Biochemist: The site on this terminase small subunit is crowded with carboxylates, with aliphatic side chains and tryptophans among them. How does a nanobody grip something both acidic and greasy?

The target sequence: MNDVQGWVEAEHIQSEPVTGRMRAHVLEAIEAADHLEITDDAAVELALQLAEIIDNARDSGDPAAFEKTSFGPMPTLHKVLTSLGLNPEGRQKLNLDSGEDNDEW

The starting nanobody: QVQLVESGGGSVQAGGSLRLSCAASGSVIRLNTAGWYRQAPGKQRELVAAIGTFGTTKYADFVKGRFTISRDNAKNTVYLQMNSLKPEDTAVYYCKARIRYSETTVAKEDYWGQGTQVTVSS

Modelled complex:
């Protein structure tokens, strides 16, 4: 079995630093995802709000505020992304990558 | 509401080329993954090629470098350039696209075209 049927990556984006980095990455994941449904809209909004909290703390210039995001917003964002299938663990749990070699998408 | 319209099919001699187009119209916010399936008489519909939202591509093994899928997001259109056609490529070719149809939801829906006939004669 060889990998000729797999997805071929496109050279698409040169990364540039931006403010609001976590929220921007969550938005990119949402945009790329094919599997989200209307009943996911509330969880998506939660993910964006959590990302914004993390970004605001990072940008505040207060290291203690940013450190505190490790106790609530960061682990919660991880759980929400996982439940939405928007990270590797979530994609595996939802079987989103299992069809990599099949004839469907 | 969304419609996919295929064009570019027809009859061609073996070794020839055809270019299929699939244009999405209606309430189209964004084309996500899109691609082409084909179905010959008496056979199951099979994937030919797909292209992701950001341009990643996937081809069935039988394509063997003869077909190229591409997209033009400004026109909401997906193309299949088919070269070195063989009689075995004779089939109805269907466009399929996953489309975000509204600004108010992240949901995407699958849409199919009605198909376009490709006939390759020896």
């Amino acid at each position: 079995m060889n990998d000729v049927q797999g997805w071929v990556e496109a050279e698409h984006i040169q990364s540039e630093p931006v403010t609001g980095r976590m929220r921007a990455h969550v938005l990119e994941a949402i945009e790329a995802a094919d599997h989200l449904e209307i009943t996911d809209d509330a969880a998506v909004e939660l993910a964006l709000q959590l990302a914004e909290i993390i970004d605001n703390a990072r940008d505040s210039g207060d290291p203690a505020a940013f450190e505190k995001t490790s106790f609530g917003p960061m682990p919660t964002l991880h759980k929400v992304l996982t439940s939405l299938g928007l990270n590797p663990e979530g994609r595996q749990k939802l079987n989103l990558d299992s069809g990599e070699d099949n004839d469907e998408w | 509401q969304v419609q996919l319209v295929e064009s570019g099919g027809g009859s061609v001699q073996a070794g020839g080329s055809l270019r299929l187009s699939c244009a999405a119209s209606g309430s189209v916010i964004r084309l996500n993954t899109a691609g082409w399936y084909r179905q010959a008489p008496g056979k199951q519909r099979e994937l030919v090629a797909a292209i992701g939202t950001f341009g990643t591509t996937k081809y069935a093994d039988f394509v063997k470098g003869r077909f190229t899928i591409s997209r033009d997001n400004a026109k909401n259109t997906v193309y299949l350039q088919m070269n070195s056609l063989k009689p075995e490529d004779t089939a109805v070719y269907y466009c399929k696209a996953r489309i975000r149809y509204s600004e108010t939801t992240v949901a995407k829906e699958d849409y199919w075209g009605q198909g376009t006939q490709v006939t390759v004669s020896s």

Structural biologist: Every structure and change in binding here is computed, not measured, and numbering is sequential along each chain. Initially, the binder's Asn32, Thr33 and Arg98 converge on target Asp34. Its Tyr37, Leu47, Ala50 and Lys96 surround target Trp105, while CDR3 lies along target Leu36 to Val44.

Biochemist: In the first trial, are tyrosine in place of Thr33 and isoleucine in place of Thr57 expected to enhance or reduce affinity?

Structural biologist: To reduce it greatly. Thr33 in CDR1 hydrogen-bonds to target Asp34 and rests against Trp105; Thr57 in CDR2 has no stable partner. The variant cannot be placed reliably, and neither mutation is isolated.

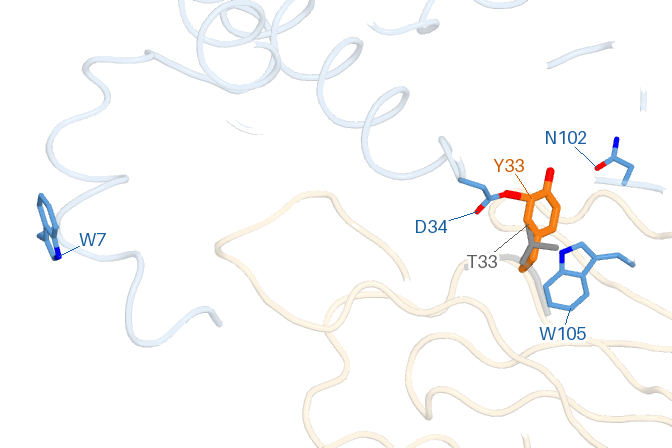
Tyrosine in place of Thr33 near target Asp34 and Trp105, with the old side chain gray, the new orange and target residues blue. In every panel, a dashed line is a polar contact in that particular model; the text goes by what most predictions agree on, which may be fewer bonds.

Biochemist: Do valine in place of Thr56 and phenylalanine in place of Ala107 compromise binding?

Structural biologist: Yes, severely, the prediction says. Thr56 makes no lasting contact, but Ala107 in CDR3 lies against target Glu37 and Ile38. A ring might not fit there, though no dependable complex emerges to show it.

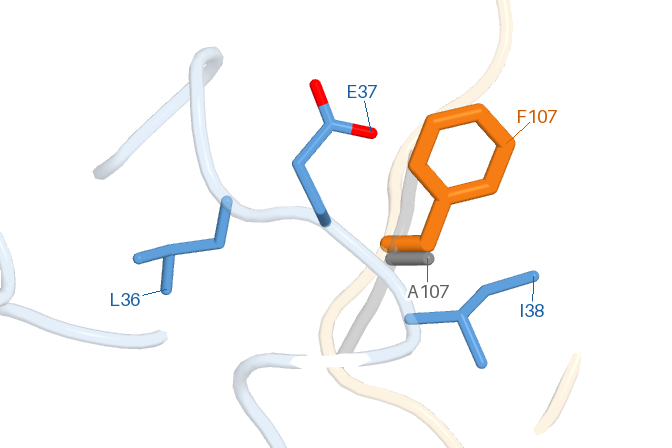
Phenylalanine in place of Ala107, with target Leu36, Glu37 and Ile38.

Biochemist: Does phenylalanine in place of Thr33, alone, give better affinity?

Structural biologist: No, far poorer predicted affinity. The hydroxyl that bonds to target Asp34 disappears, and the binding geometry becomes uncertain. I infer that a ring is too bulky beside target Trp105.

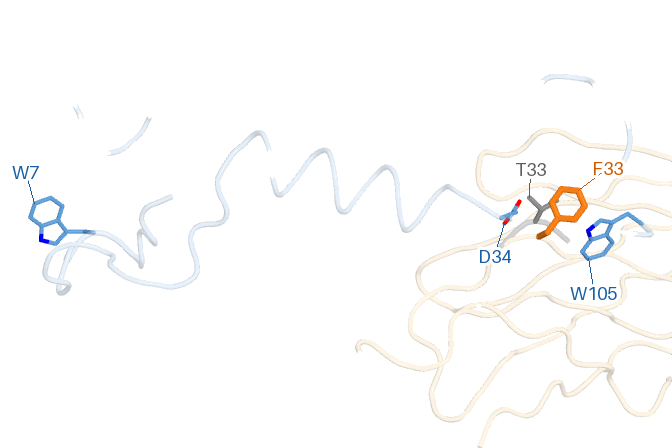
Phenylalanine in place of Thr33, with target Trp7, Asp34 and Trp105.

Biochemist: Will the target be bound less tightly with isoleucine in place of Asn32 and arginine in place of Gly55?

Structural biologist: Yes, much less tightly in the model, with no trustworthy placement. Asn32 hydrogen-bonds to target Asp34 and the backbone of Glu31 and Ala33, which isoleucine's side chain cannot do. Gly55 only grazes target Ala10, but either mutation could contribute.

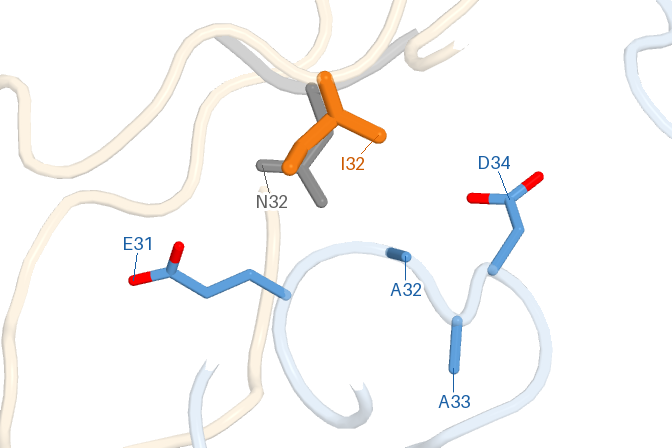
Isoleucine in place of Asn32, with target Glu31 through Asp34.

Biochemist: Tell me if phenylalanine in place of Gly55 compromises binding.

Structural biologist: No, predicted binding is about the same. The ring finds no lasting partner, not even target Ala10, and binder Tyr37 loses its hydrogen bond to target Trp105 without evident cost.

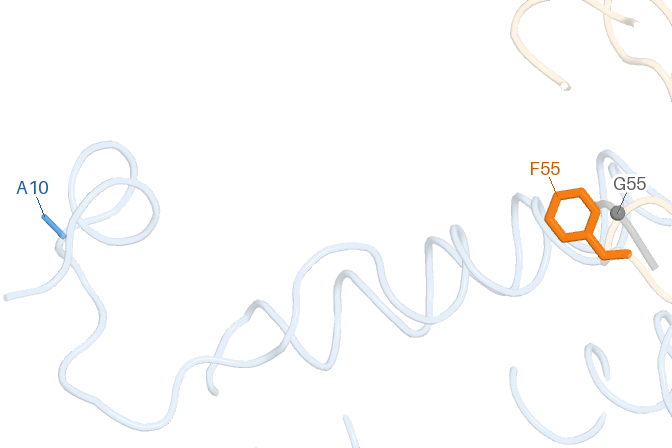
Phenylalanine in place of Gly55, with target Ala10.

Biochemist: Briefly: tyrosine in place of Gly55, and binding?

Structural biologist: No appreciable computed effect. This ring also goes unpartnered, although binder Thr33 gains a backbone hydrogen bond to target Asp34. Position 55 seems peripheral, and the starting design remains the running best.

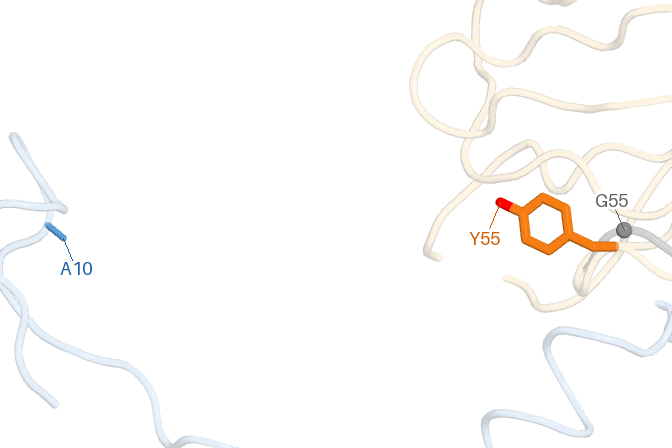
Tyrosine in place of Gly55, with target Ala10.

Biochemist: Are alanine in place of Gly52 and glutamate in place of Thr56 expected to enhance or reduce affinity?

Structural biologist: To enhance it, and both carry forward. Neither CDR2 position had a steady partner. Now Ala52 brushes target Trp7, Glu56 lies along Trp7, Val8 and Glu9, and binder Lys58 hydrogen-bonds to target Glu104's backbone. Added packing may outweigh the extra negative charge, but the credit cannot be divided.

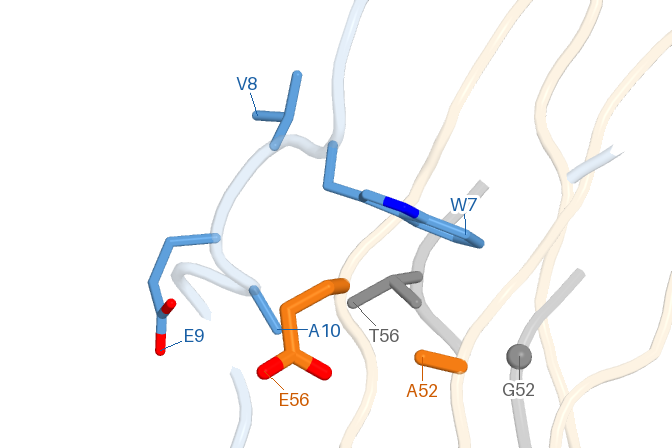
Glutamate in place of Thr56 and alanine in place of Gly52, with target Trp7 through Ala10.

Biochemist: Does aspartate in place of Thr53 compromise binding relative to the running best?

Structural biologist: Yes, it is predicted to. This CDR2 threonine packs against target Ala32, whereas aspartate only skims Glu31 and Ala32. Trading a methyl for a carboxylate probably suits this acidic neighborhood poorly.

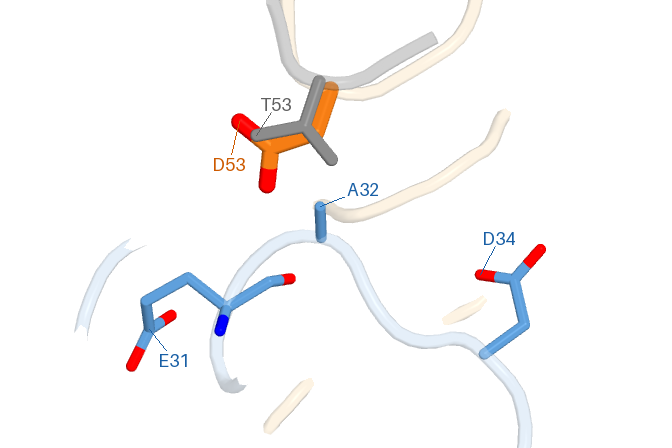
Aspartate in place of Thr53, with target Glu31, Ala32 and Asp34.

Biochemist: Does proline in place of Thr104 give better affinity?

Structural biologist: No, far poorer computed affinity, with no convincing complex. Thr104 hardly reaches target Asp41, so contacts don't explain it. Proline may distort the adjoining stretch of CDR3.

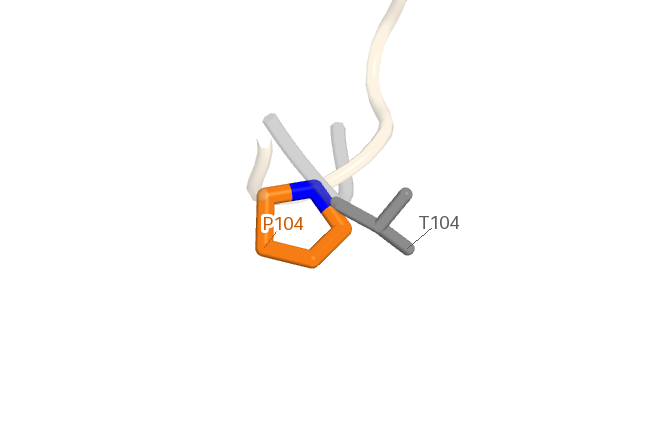
Proline in place of Thr104, overlaid on the earlier design's pose, with no target residue near enough to draw.

Biochemist: Will the target be bound less tightly with glutamate in place of Thr33 and glycine in place of Ala34?

Structural biologist: Yes, much less tightly by prediction. Glu33 packs and hydrogen-bonds with target Trp105, but sets a negative charge beside Asp34, threonine's former partner. Binder Asn32 also loses hydrogen bonds to that stretch. Repulsion is plausible, though glycine, which like alanine just brushes Trp105, could loosen CDR1.

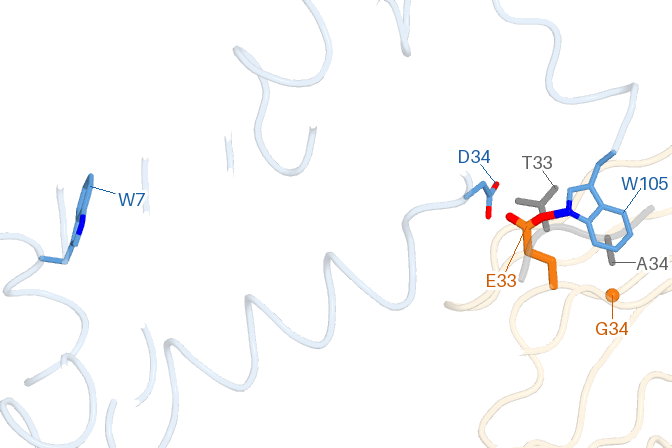
Glutamate in place of Thr33 and glycine in place of Ala34, with target Trp7, Asp34 and Trp105.

Biochemist: Tell me if aspartate in place of Gly35 compromises binding.

Structural biologist: Yes, badly, in the calculation. Gly35 sits at the edge of target Trp105, and the variant has no reliable orientation. A carboxylate presumably crowds the space around that indole.

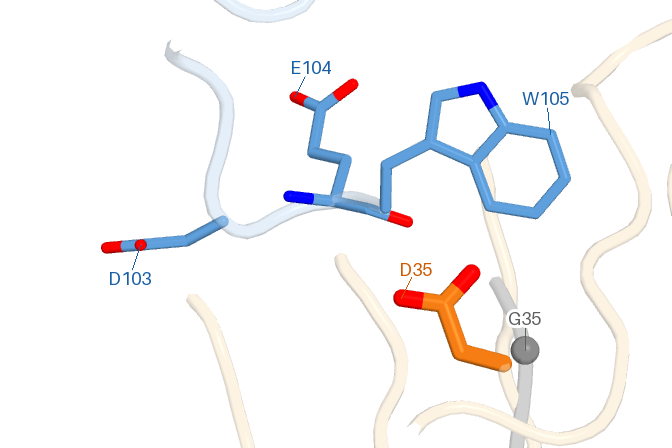
Aspartate in place of Gly35, with target Asp103, Glu104 and Trp105.

Biochemist: Briefly: valine in place of Lys108, and binding?

Structural biologist: A large predicted improvement, giving a new running best. This CDR3 lysine hydrogen-bonds to the backbone of target Ile30 and Ala33. Valine instead packs against target Asp34 and pairs backbone to backbone with Leu36, while binder Val106 gains packing on target Asp41. Beta-branched residues favor extended backbones, which may matter more here than positive charge.

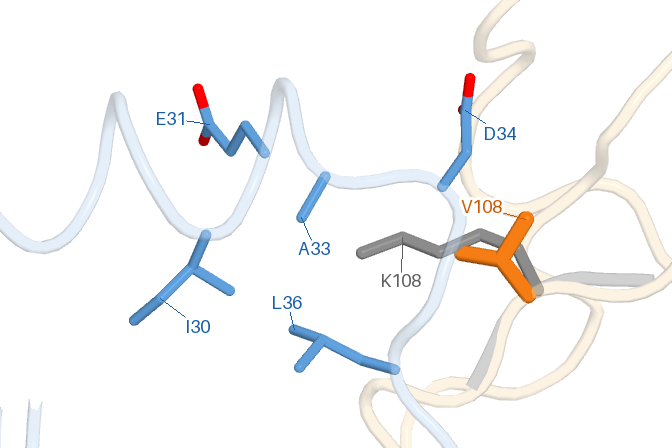
Valine in place of Lys108, with target Ile30, Ala33, Asp34 and Leu36.

Biochemist: Are tyrosine in place of Thr105 and valine in place of Ala107 expected to enhance or reduce affinity?

Structural biologist: To reduce it sharply, leaving no credible placement. Thr105 hydrogen-bonds to target Asp41 and touches Ile38; Ala107 rests on target Glu37 and Ile38. Either larger side chain might push CDR3 away.

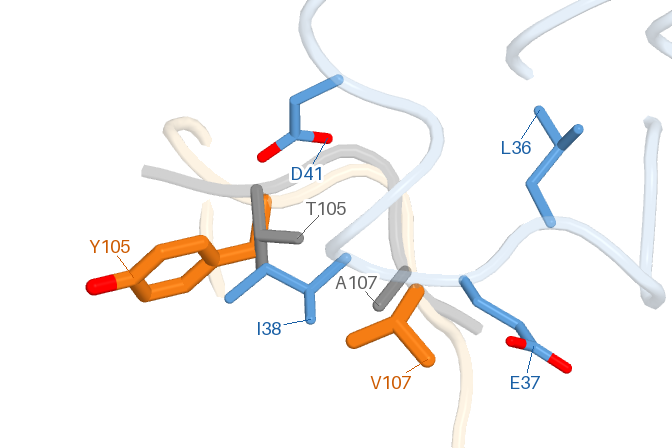
Tyrosine in place of Thr105 and valine in place of Ala107, with target Leu36, Glu37, Ile38 and Asp41.

Biochemist: Does arginine in place of Thr33 compromise binding relative to the running best?

Structural biologist: Yes, heavily, as modelled. Arginine still touches target Trp105 and swaps threonine's hydrogen bonds to Asp34 for a salt bridge. But binder Arg98 loses its own bridge to Asp34, and binder Tyr37 its packing on Trp105. Every replacement tried here is larger than threonine, suggesting that fit outweighs charge.

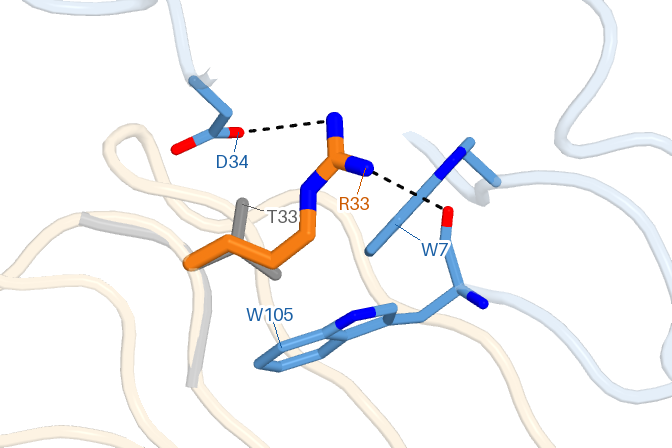
Arginine in place of Thr33, with target Trp7, Asp34 and Trp105.

Biochemist: Do serine in place of Thr105 and phenylalanine in place of Val108 give better affinity?

Structural biologist: No, far poorer predicted affinity, and the arrangement is unresolved. Serine keeps a hydroxyl for target Asp41 but lacks a methyl for packing near Ile38, while phenylalanine may disturb the pairing with target Leu36. Their effects cannot be separated.

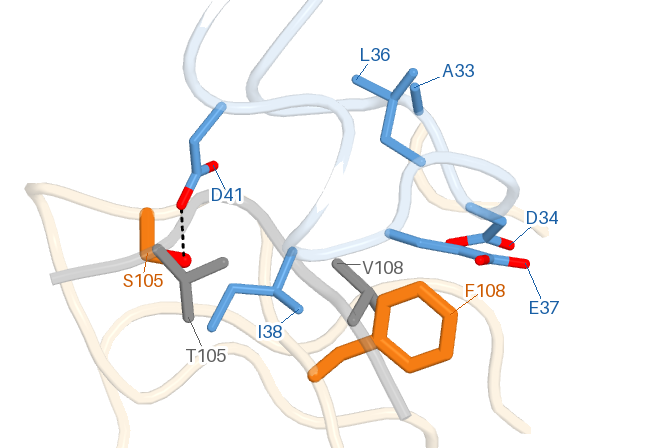
Phenylalanine in place of Val108 and serine in place of Thr105, with target Asp34, Leu36, Ile38 and Asp41.

Biochemist: Will the target be bound less tightly with threonine in place of Arg30 and arginine in place of Lys96?

Structural biologist: Yes, less tightly in the model. Arg30 packs on target Glu31 and hydrogen-bonds to its backbone; threonine scarcely reaches it. Arg96 keeps lysine's contact with target Trp105 and adds a salt bridge to Glu104, but binder Arg98's bridge to target Asp34 disappears. The gain apparently doesn't cover the losses.

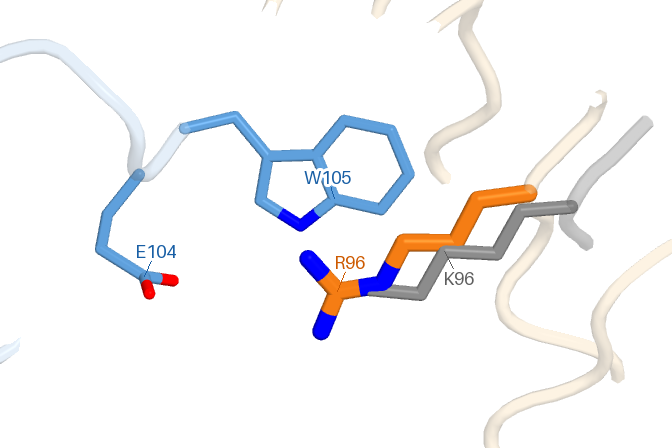
Arginine in place of Lys96, with target Glu104 and Trp105.

Biochemist: Tell me if leucine in place of Tyr59 compromises binding.

Structural biologist: No, computed binding is essentially intact. This CDR2 tyrosine only grazes target Val4 and Gln5, so leucine gives up little by missing them. The running best stands.

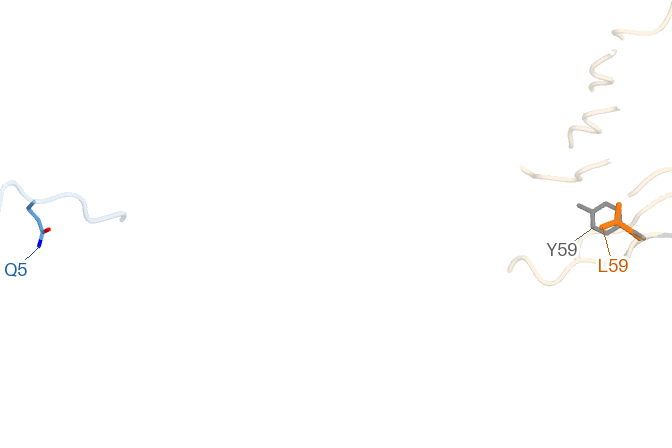
Leucine in place of Tyr59, with target Gln5.

Biochemist: Which design comes out best overall?

Structural biologist: The one carrying Ala52, Glu56 and Val108. It is predicted to bind far better than the start, with moderate confidence in its interface.

Its sequence: QVQLVESGGGSVQAGGSLRLSCAASGSVIRLNTAGWYRQAPGKQRELVAAIATFGETKYADFVKGRFTISRDNAKNTVYLQMNSLKPEDTAVYYCKARIRYSETTVAVEDYWGQGTQVTVSS

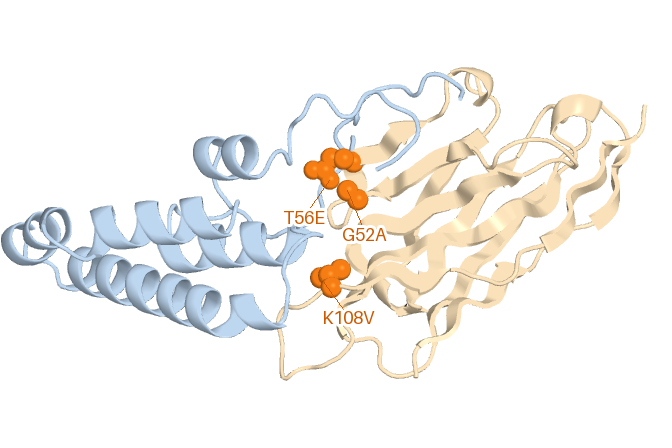
The whole final complex, with the target pale blue, the binder pale orange and side chains differing from the start as orange spheres.

Biochemist: So what does this target want from a binder?

Structural biologist: The predictions favor compact polar residues, Asn32 and Thr33, at target Asp34, with Arg98 supplying the salt bridge and Arg30 reaching target Glu31. Around target Trp105, they favor packing from Tyr37, Leu47, Ala50 and Lys96, with glycine at 35.

In CDR3, they favor Thr105's hydroxyl for target Asp41, then small nonpolar Val106, Ala107 and Val108, the last pairing with target Leu36's backbone. In CDR2, Ala52 and Glu56 together extend contact around target Trp7 and Val8, while binder positions 55 and 59 offer little.

They disfavor larger residues at binder position 33, aspartate at 35 or 53, proline at 104 and, less certainly, extra bulk at 105, 107 or 108. Even on this acidic surface, a new salt bridge is not expected to help when it displaces an existing one.